# Side-chain replacements in a minibinder against a restriction endonuclease

The site on this restriction endonuclease, possibly a single domain of the enzyme, posed a problem of mixed chemistry. Its helices presented aromatic and aliphatic side chains next to acidic, basic and amide groups, so a binder had to cover a greasy surface without stranding the polar groups around it.

Target sequence: MPIKKISFSEQKPFIELADKMLSLNERLKEIQDDLAEKARIEKEIRETDKEIDKLVYELYGLAEGEIKIVEES

Starting binder, 72 residues: SSEIKEILIMTKVKITIITILRNPEAISEEEVKTIFGELLELVKKNLGPKSTRRAKNMLTLGFKAFEKLKSQ

Here is the predicted structure of the unmutated complex.
Amino acid sequence: MPIKKISFSEQKPFIELADKMLSLNERLKEIQDDLAEKARIEKEIRETDKEIDKLVYELYGLAEGEIKIVEES
Amino acid sequence: SSEIKEILIMTKVKITIITILRNPEAISEEEVKTIFGELLELVKKNLGPKSTRRAKNMLTLGFKAFEKLKSQ
């Protein structure tokens, strides 16, 4: 009976998000006159930032459990 | 824009916190204090007082989480 494989990464959304943010910043530096593309990149930066925030507070919750208590108080 | 600049600088703070908390046994408490102090100075140097307060709050919570994970 095969045990369910652990071949998927449980994960590293954090590493992928950090790499994505670096790539977005590099692309932003390359753009000079394309306002629509600049706006798209800036939107992706904001969305990626929200995902990173989520990971930070999830780690705090695992370490402390106090994030739930603070919101309930 | 200044919003994007803040996000990019604050990303360094956030990524550093995550990196440390994912492997707290690889770093000493004193090294964490030094790194967090340097991050706070980076924010102070490049951003305003509101961003500095936000970074300080995140770093304080991160240090508390680090101590808890280290003691377990």
């Amino acid at each position: 009976m095969p045990i369910k494989k652990i071949s998927f990464s449980e994960q590293k959304p954090f590493i992928e998000l950090a790499d994505k943010m670096l790539s977005l910043n590099e692309r932003l530096k390359e753009i000079q006159d394309d306002l629509a593309e600049k706006a798209r990149i800036e939107k992706e930066i904001r969305e990626t930032d929200k995902e990173i925030d989520k990971l930070v507070y999830e780690l705090y919750g695992l370490a402390e459990g106090e994030i739930k208590i603070v919101e309930e108080s | 824009s200044s919003e994007i600049k803040e996000i990019l600088i604050m990303t360094k703070v956030k990524i550093t916190i995550i990196t440390i908390l994912r492997n707290p046994e690889a770093i000493s408490e004193e090294e964490v204090k030094t790194i967090f102090g340097e991050l706070l100075e980076l924010v102070k140097k490049n951003l305003g007082p509101k961003s500095t307060r936000r970074a300080k709050n995140m770093l304080t919570l991160g240090f508390k989480a680090f101590e808890k994970l280290k003691s377990q």

All structures and changes in binding described here came from computation, not experiment.

The binder's helix 1, which included positions 3 to 22, made most of the starting contacts. Helix 3, which included positions 53 to 69, supplied the rest. Each mutant was built on and compared with the reference, meaning the best design up to that point. Replacements always refer to the binder, and because they came in groups, their individual effects could only be inferred.

## I to A at position 17, R to Y at 22, K to M at 64, A to S at 65

Predicted affinity decreased sharply, and no reliable pose emerged. Binder I17 had lain against target Y60, and R22 against target F14, while positions 64 and 65 contributed little. Alanine may have been too small to cover the tyrosine ring.

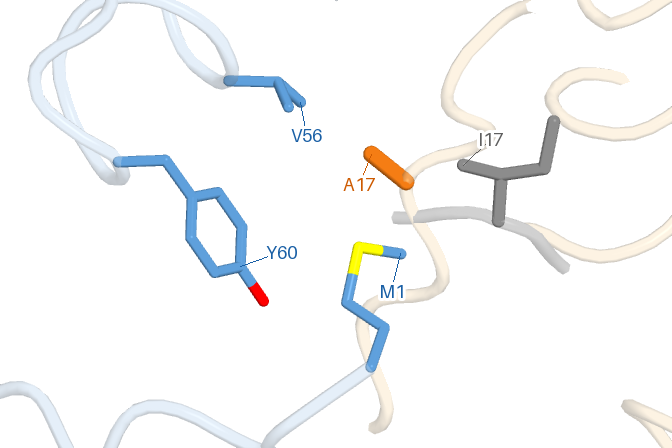
I to A at position 17 near target V56 and Y60, with the old side chain gray, the new one orange and target residues blue. Only one of the repeated predictions is pictured each time, with dashes for its possible hydrogen bonds; the text counts only contacts that most of the models share.

## E to D at position 3, I to L at 17, L to V at 21, M to S at 58

This mutant came out far behind in the prediction and could not be placed with confidence. The shorter side chains may have weakened binder E3's salt bridge to target R46, along with the packing of binder L21 and M58 around target V56, L59 and Y60.

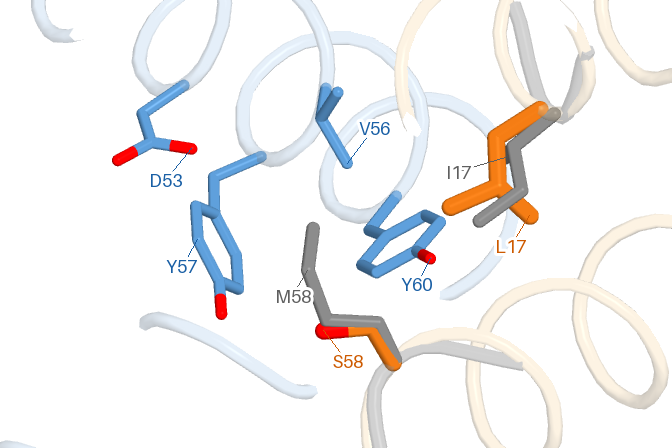
M to S at position 58 and I to L at 17, overlaid on the reference pose near target V56 and Y60.

## L to Q at position 8, I to L at 17, I to T at 27

The result was a predicted gain, and this mutant became the reference. Binder L8 had touched target M21 and N25; glutamine gave up M21 but hydrogen-bonded to N25, plausibly a better match for that amide. Binder L17 kept the contact with target Y60, loop position 27 stayed off the interface, and binder M58 left target V56.

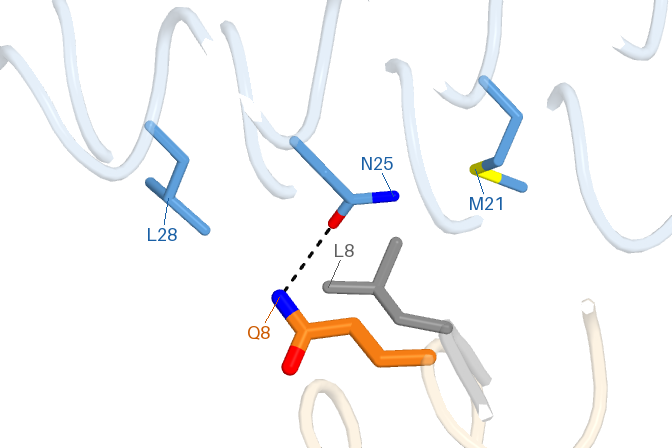
L to Q at position 8, with target M21, N25 and L28.

## I to N at position 4, I to H at 18, T to L at 19

A large predicted loss followed, with no dependable pose. Binder I4 had rested on target E42 and I45, and I18 among target F14, L55, V56 and L59, whereas T19 only grazed the target. Making both isoleucines polar probably undermined the hydrophobic face of helix 1.

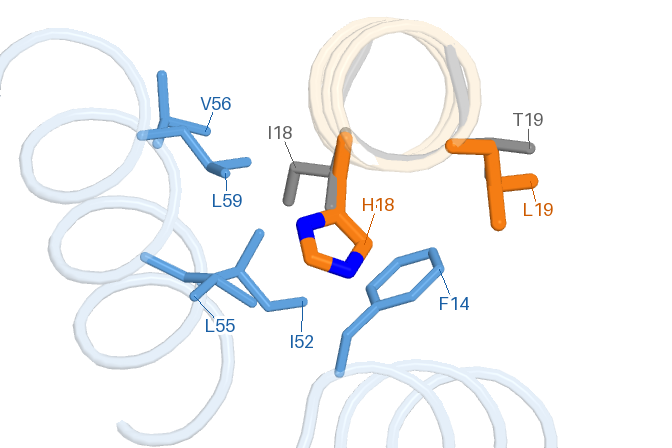
I to H at position 18 and T to L at 19, overlaid on the reference pose near target F14, L55, V56 and L59.

## E to A at position 3, I to L at 18, K to R at 64

Predicted affinity fell steeply. Alanine lost the salt bridge to target R46. Leucine at position 18 kept target F14 and V56 but lost L55 and L59, suggesting that branching mattered as well as hydrophobicity. Binder R64 found no steady partner, and binder L69 left target A63.

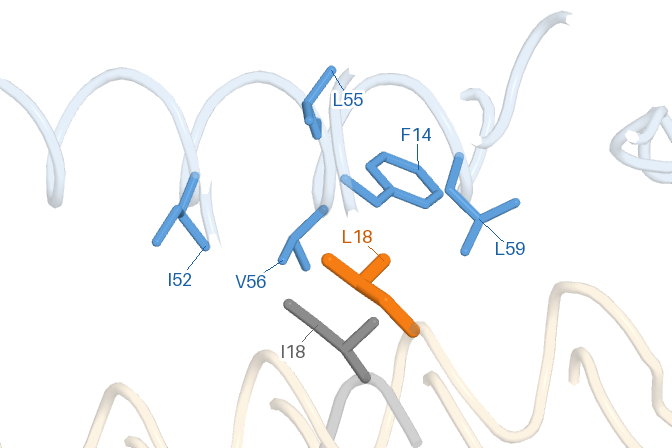
I to L at position 18, with target F14, L55, V56 and L59.

## I to F at position 15, I to L at 20, G to A at 62, F to W at 66

This mutant came out ahead in the prediction and was carried forward. The larger F15 kept target F14 and A18 and also reached I52. Binder A62 packed against target Y60, where glycine had made a backbone hydrogen bond, while binder L20 and W66 made only glancing contacts.

The pose shifted too. Binder L17 gained a backbone hydrogen bond to target Y60, K14 packed against target D53, and L21 reached target I6. Binder M58 and L61 gave up their contacts with Y60, and T11 left target M21. The benefit may have come from this overall reseating.

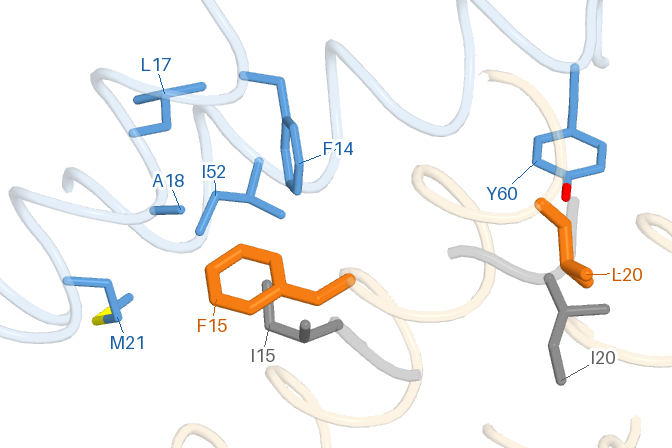
I to F at position 15 and I to L at 20, with target F14, A18, I52 and Y60.

## I to N at position 7, R to Q at 54, L to G at 69

The prediction put this mutant far behind, without a trustworthy pose. Binder I7 had covered target I45, R46 and D49, R54 had met target V70 and S73, and L69 had touched target I3. Asparagine probably suited the packing poorly, and glycine may have loosened helix 3.

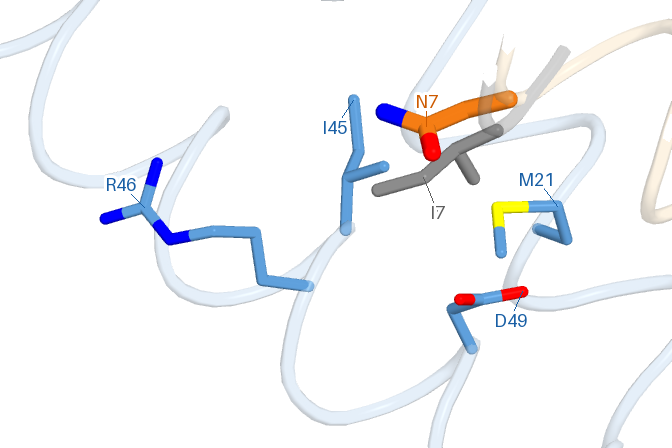
I to N at position 7, overlaid on the reference pose near target I45, R46 and D49.

## I to W at position 4, L to E at 20, R to F at 53, L to V at 61

Predicted affinity decreased greatly, and the placement was uncertain. Tryptophan may have been too bulky for binder I4's spot against target E42 and I45, and valine shortened a side chain that had reached target E66. Positions 20 and 53 had scarcely met the target.

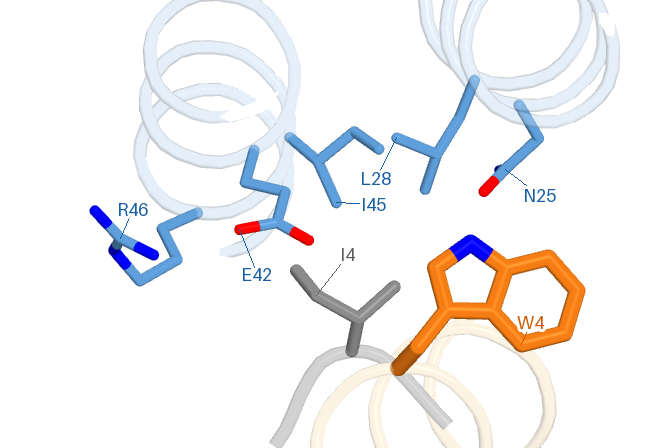
I to W at position 4, overlaid on the reference pose near target E42, I45 and R46.

## Q to N at position 8, I to S at 18, W to R at 66

These replacements brought a large predicted loss. Binder N8 still hydrogen-bonded to target N25, but S18 retained only target F14, leaving L55, V56 and L59. Binder R66 made no steady contact, and binder L17 lost its hydrogen bond to target Y60. Poorer hydrophobic coverage seemed the likeliest cause.

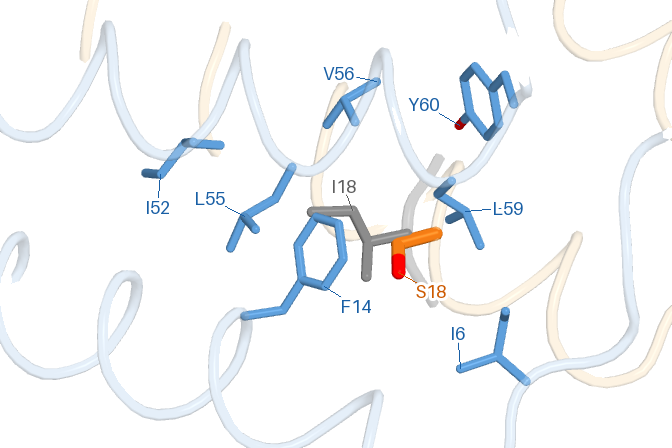
I to S at position 18, with target F14, L55, V56 and L59.

## R to A at position 54, M to Q at 58, A to L at 65, L to V at 69

This helix 3 mutant finished far behind in the prediction. Positions 54 and 58 both lost target V70, and positions 65 and 69 both lost target I3. Binder L65 still touched target Y60, but binder L17 no longer packed or hydrogen-bonded there, suggesting that the disturbance spread to helix 1.

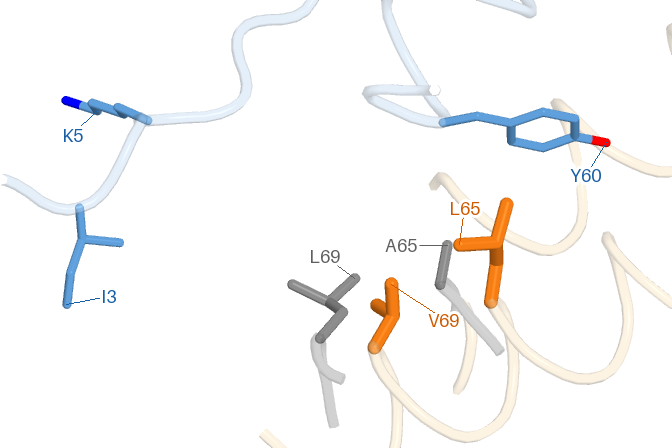
A to L at position 65 and L to V at 69, with target I3 and Y60.

## E to S at position 3, M to D at 58, A to M at 62, L to K at 69

Predicted affinity dropped heavily, and no convincing pose was found. Serine could not form a salt bridge to target R46, and charges replaced the side chains that had covered target V70 and I3. Methionine at position 62 may also have crowded target Y60.

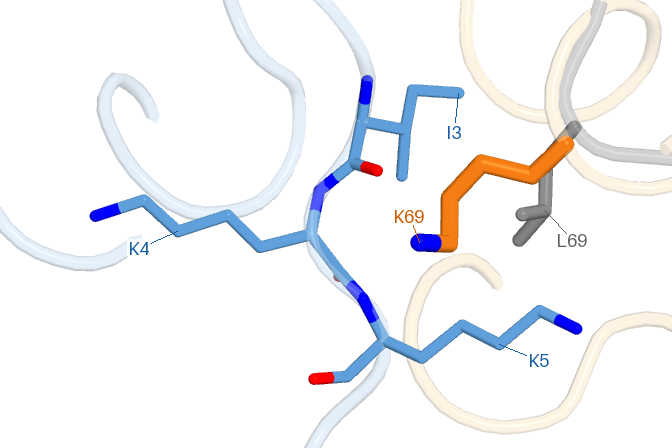
L to K at position 69, overlaid on the reference pose near target I3, K4 and K5.

## F to L at position 15, L to Y at 21, R to Y at 22

Predicted affinity was essentially unchanged, so the reference stayed. Binder R22 had touched only target I6; tyrosine added Q11, F14, L59 and a hydrogen bond to the E10 backbone. However, binder L15 lost target I52, Y21 lost target I3 and I6, and L69 also left I3. These changes may have cancelled out.

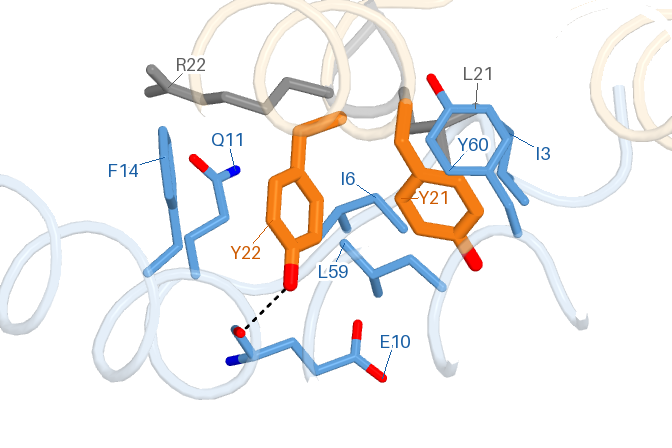
R to Y at position 22 and L to Y at 21, with target I6, E10, F14, L59 and Y60.

## E to K at position 3, K to F at 14, I to L at 18, L to R at 69

The predicted loss was large, with no reliable pose. Lysine at position 3 would have faced the like charge of target R46, and phenylalanine could not replace binder K14's salt bridges to target D49 and D53. The hydrophobic contacts at positions 18 and 69 were altered as well.

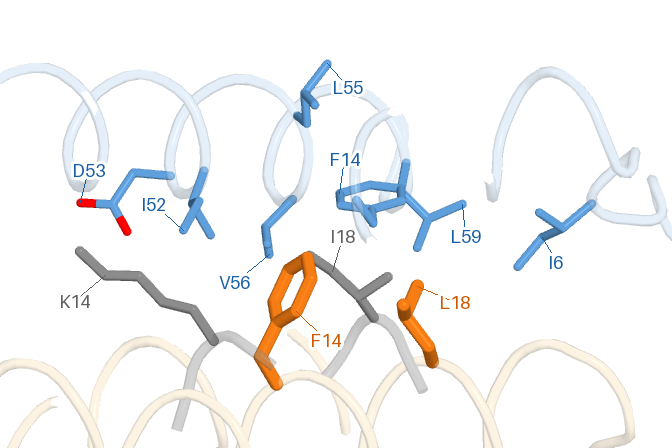
K to F at position 14 and I to L at 18, overlaid on the reference pose near target F14, D53 and V56.

## L to A at position 21, R to L at 22, A to K at 26

Predicted affinity increased, making this the new reference. Leucine at position 22 kept target I6 and added F14 and L59, a nonpolar patch that probably suited it better than arginine. Binder A21 gave up target I3 and I6 but retained L59 and Y60. Loop position 26 remained off the interface.

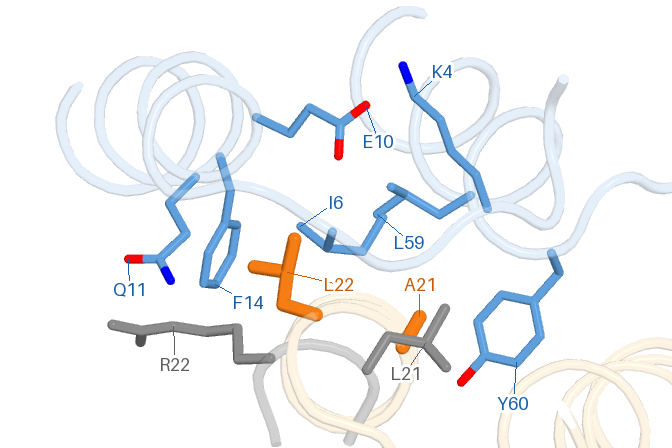
L to A at position 21 and R to L at 22, with target I6, F14, L59 and Y60.

## I to Y at position 18, T to I at 19, A to W at 21, L to N at 61

This mutant fell far behind in the prediction, and its pose shifted. Binder W21 reached target I6, but Y18 lost target L55 and V56, and L22 lost target F14 and L59. The two new rings may have pushed helix 1 out of place. Binder I19 had no steady partner, and N61 lost target E66 and only brushed I69.

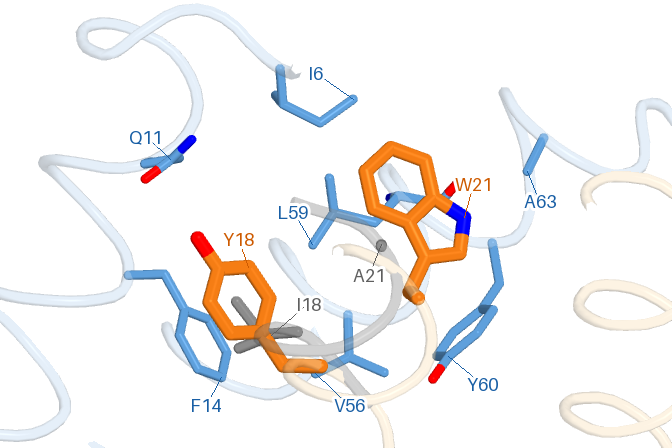
I to Y at position 18 and A to W at 21, with target I6, F14, V56, L59 and Y60.

## Q to R at position 8, L to F at 17, L to I at 61

A steep predicted loss resulted. Arginine gave up the hydrogen bond to target N25. Binder F17 added target V56 to its Y60 contacts while binder K14 lost V56, and binder I61 added target L62 to E66 and I69. The extra packing apparently did not compensate, though the contacts hardly explained so large a drop.

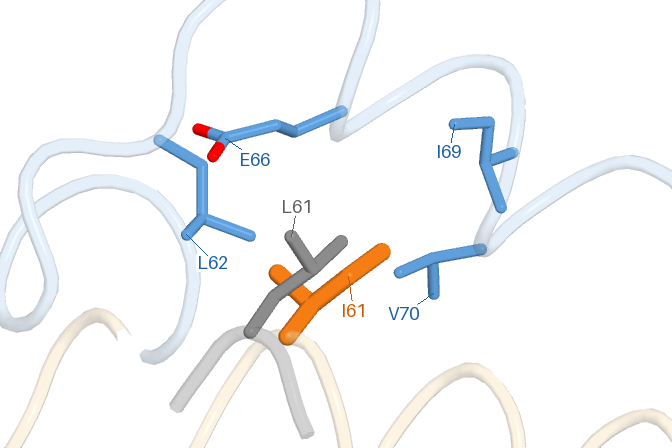
L to I at position 61, with target L62, E66 and I69.

## I to V at position 4, I to V at 7, L to K at 61

Predicted affinity decreased substantially. Binder V4 traded target E42 and I45 for L28, and both V7 and E3 lost their packing against target R46, so valine seemed too short here. Binder K61 touched target L62 and E66 but left I69 and formed no salt bridge.

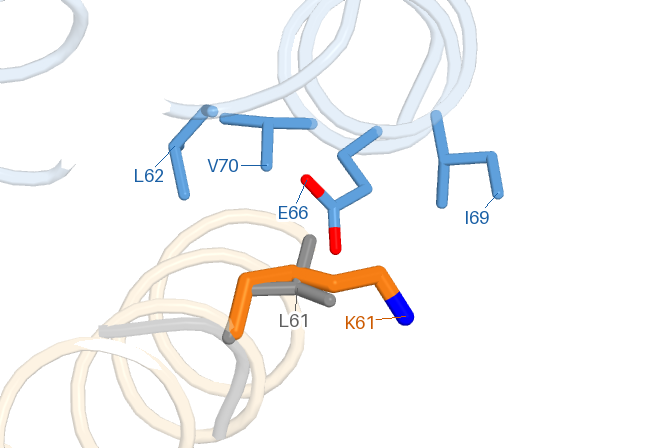
L to K at position 61, with target L62, E66 and I69.

## S to A at position 1, F to W at 15, L to M at 61, Q to E at 72

The prediction placed this mutant far behind. Binder W15 kept target F14 and A18 but lost I52, as leucine had without an overall penalty. Here, though, binder I18 also lost target L55 and L22 lost target L59, hinting that the larger ring displaced its neighbours. Binder M61 preserved the old contacts, and neither terminal replacement engaged the target.

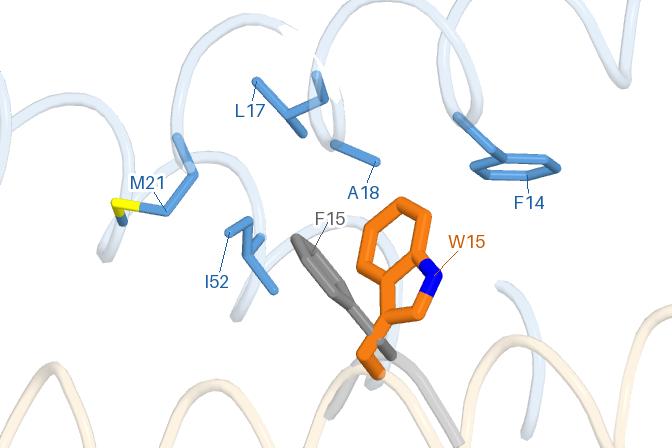
F to W at position 15, with target F14, A18 and I52.

## The final design and what the predictions favored

The best design was the mutant that introduced A21, L22 and K26, and it also carried the earlier Q8, F15, L17, L20, T27, A62 and W66. It showed a large predicted gain over the start, with a confidently modelled interface.

Final sequence: SSEIKEIQIMTKVKFTLITLALNPEKTSEEEVKTIFGELLELVKKNLGPKSTRRAKNMLTLAFKAWEKLKSQ

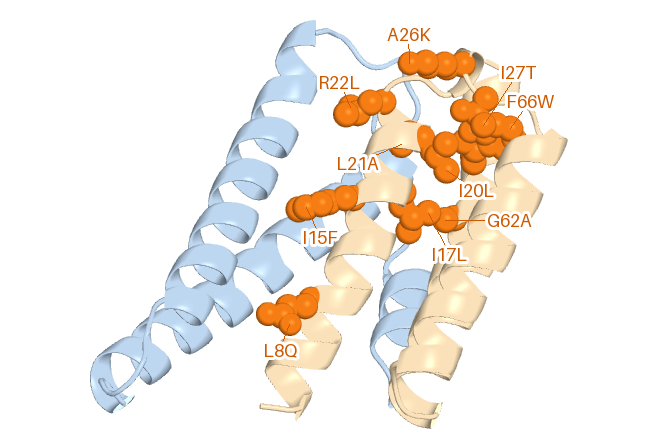
The final complex, with the target pale blue, the binder pale orange and side chains that differ from the start as orange spheres.

The predictions favored a closely fitted hydrophobic stripe on helix 1. Binder I18 sat among target F14, L55, V56 and L59, flanked by F15 reaching target I52 and L22 covering target I6, F14 and L59. Binder I4 and I7 extended the stripe over target I45. Target Y60 was surrounded by binder L17 and the small A21, A62 and A65, while M58, L61 and L69 on helix 3 covered target V70, I69 and I3, respectively.

Polar groups were favored where they had matching partners: an acid at position 3 for target R46, an amide at 8 for target N25, and a base at 14 for target D49 and D53.

The predictions argued against removing those salt bridges, putting polar or shorter side chains at positions 4, 7 and 18, or crowding the stripe with tryptophan. Every mutant that replaced binder E3, I18 or L61 came out far behind in the prediction, although always with other replacements that could have shared the blame.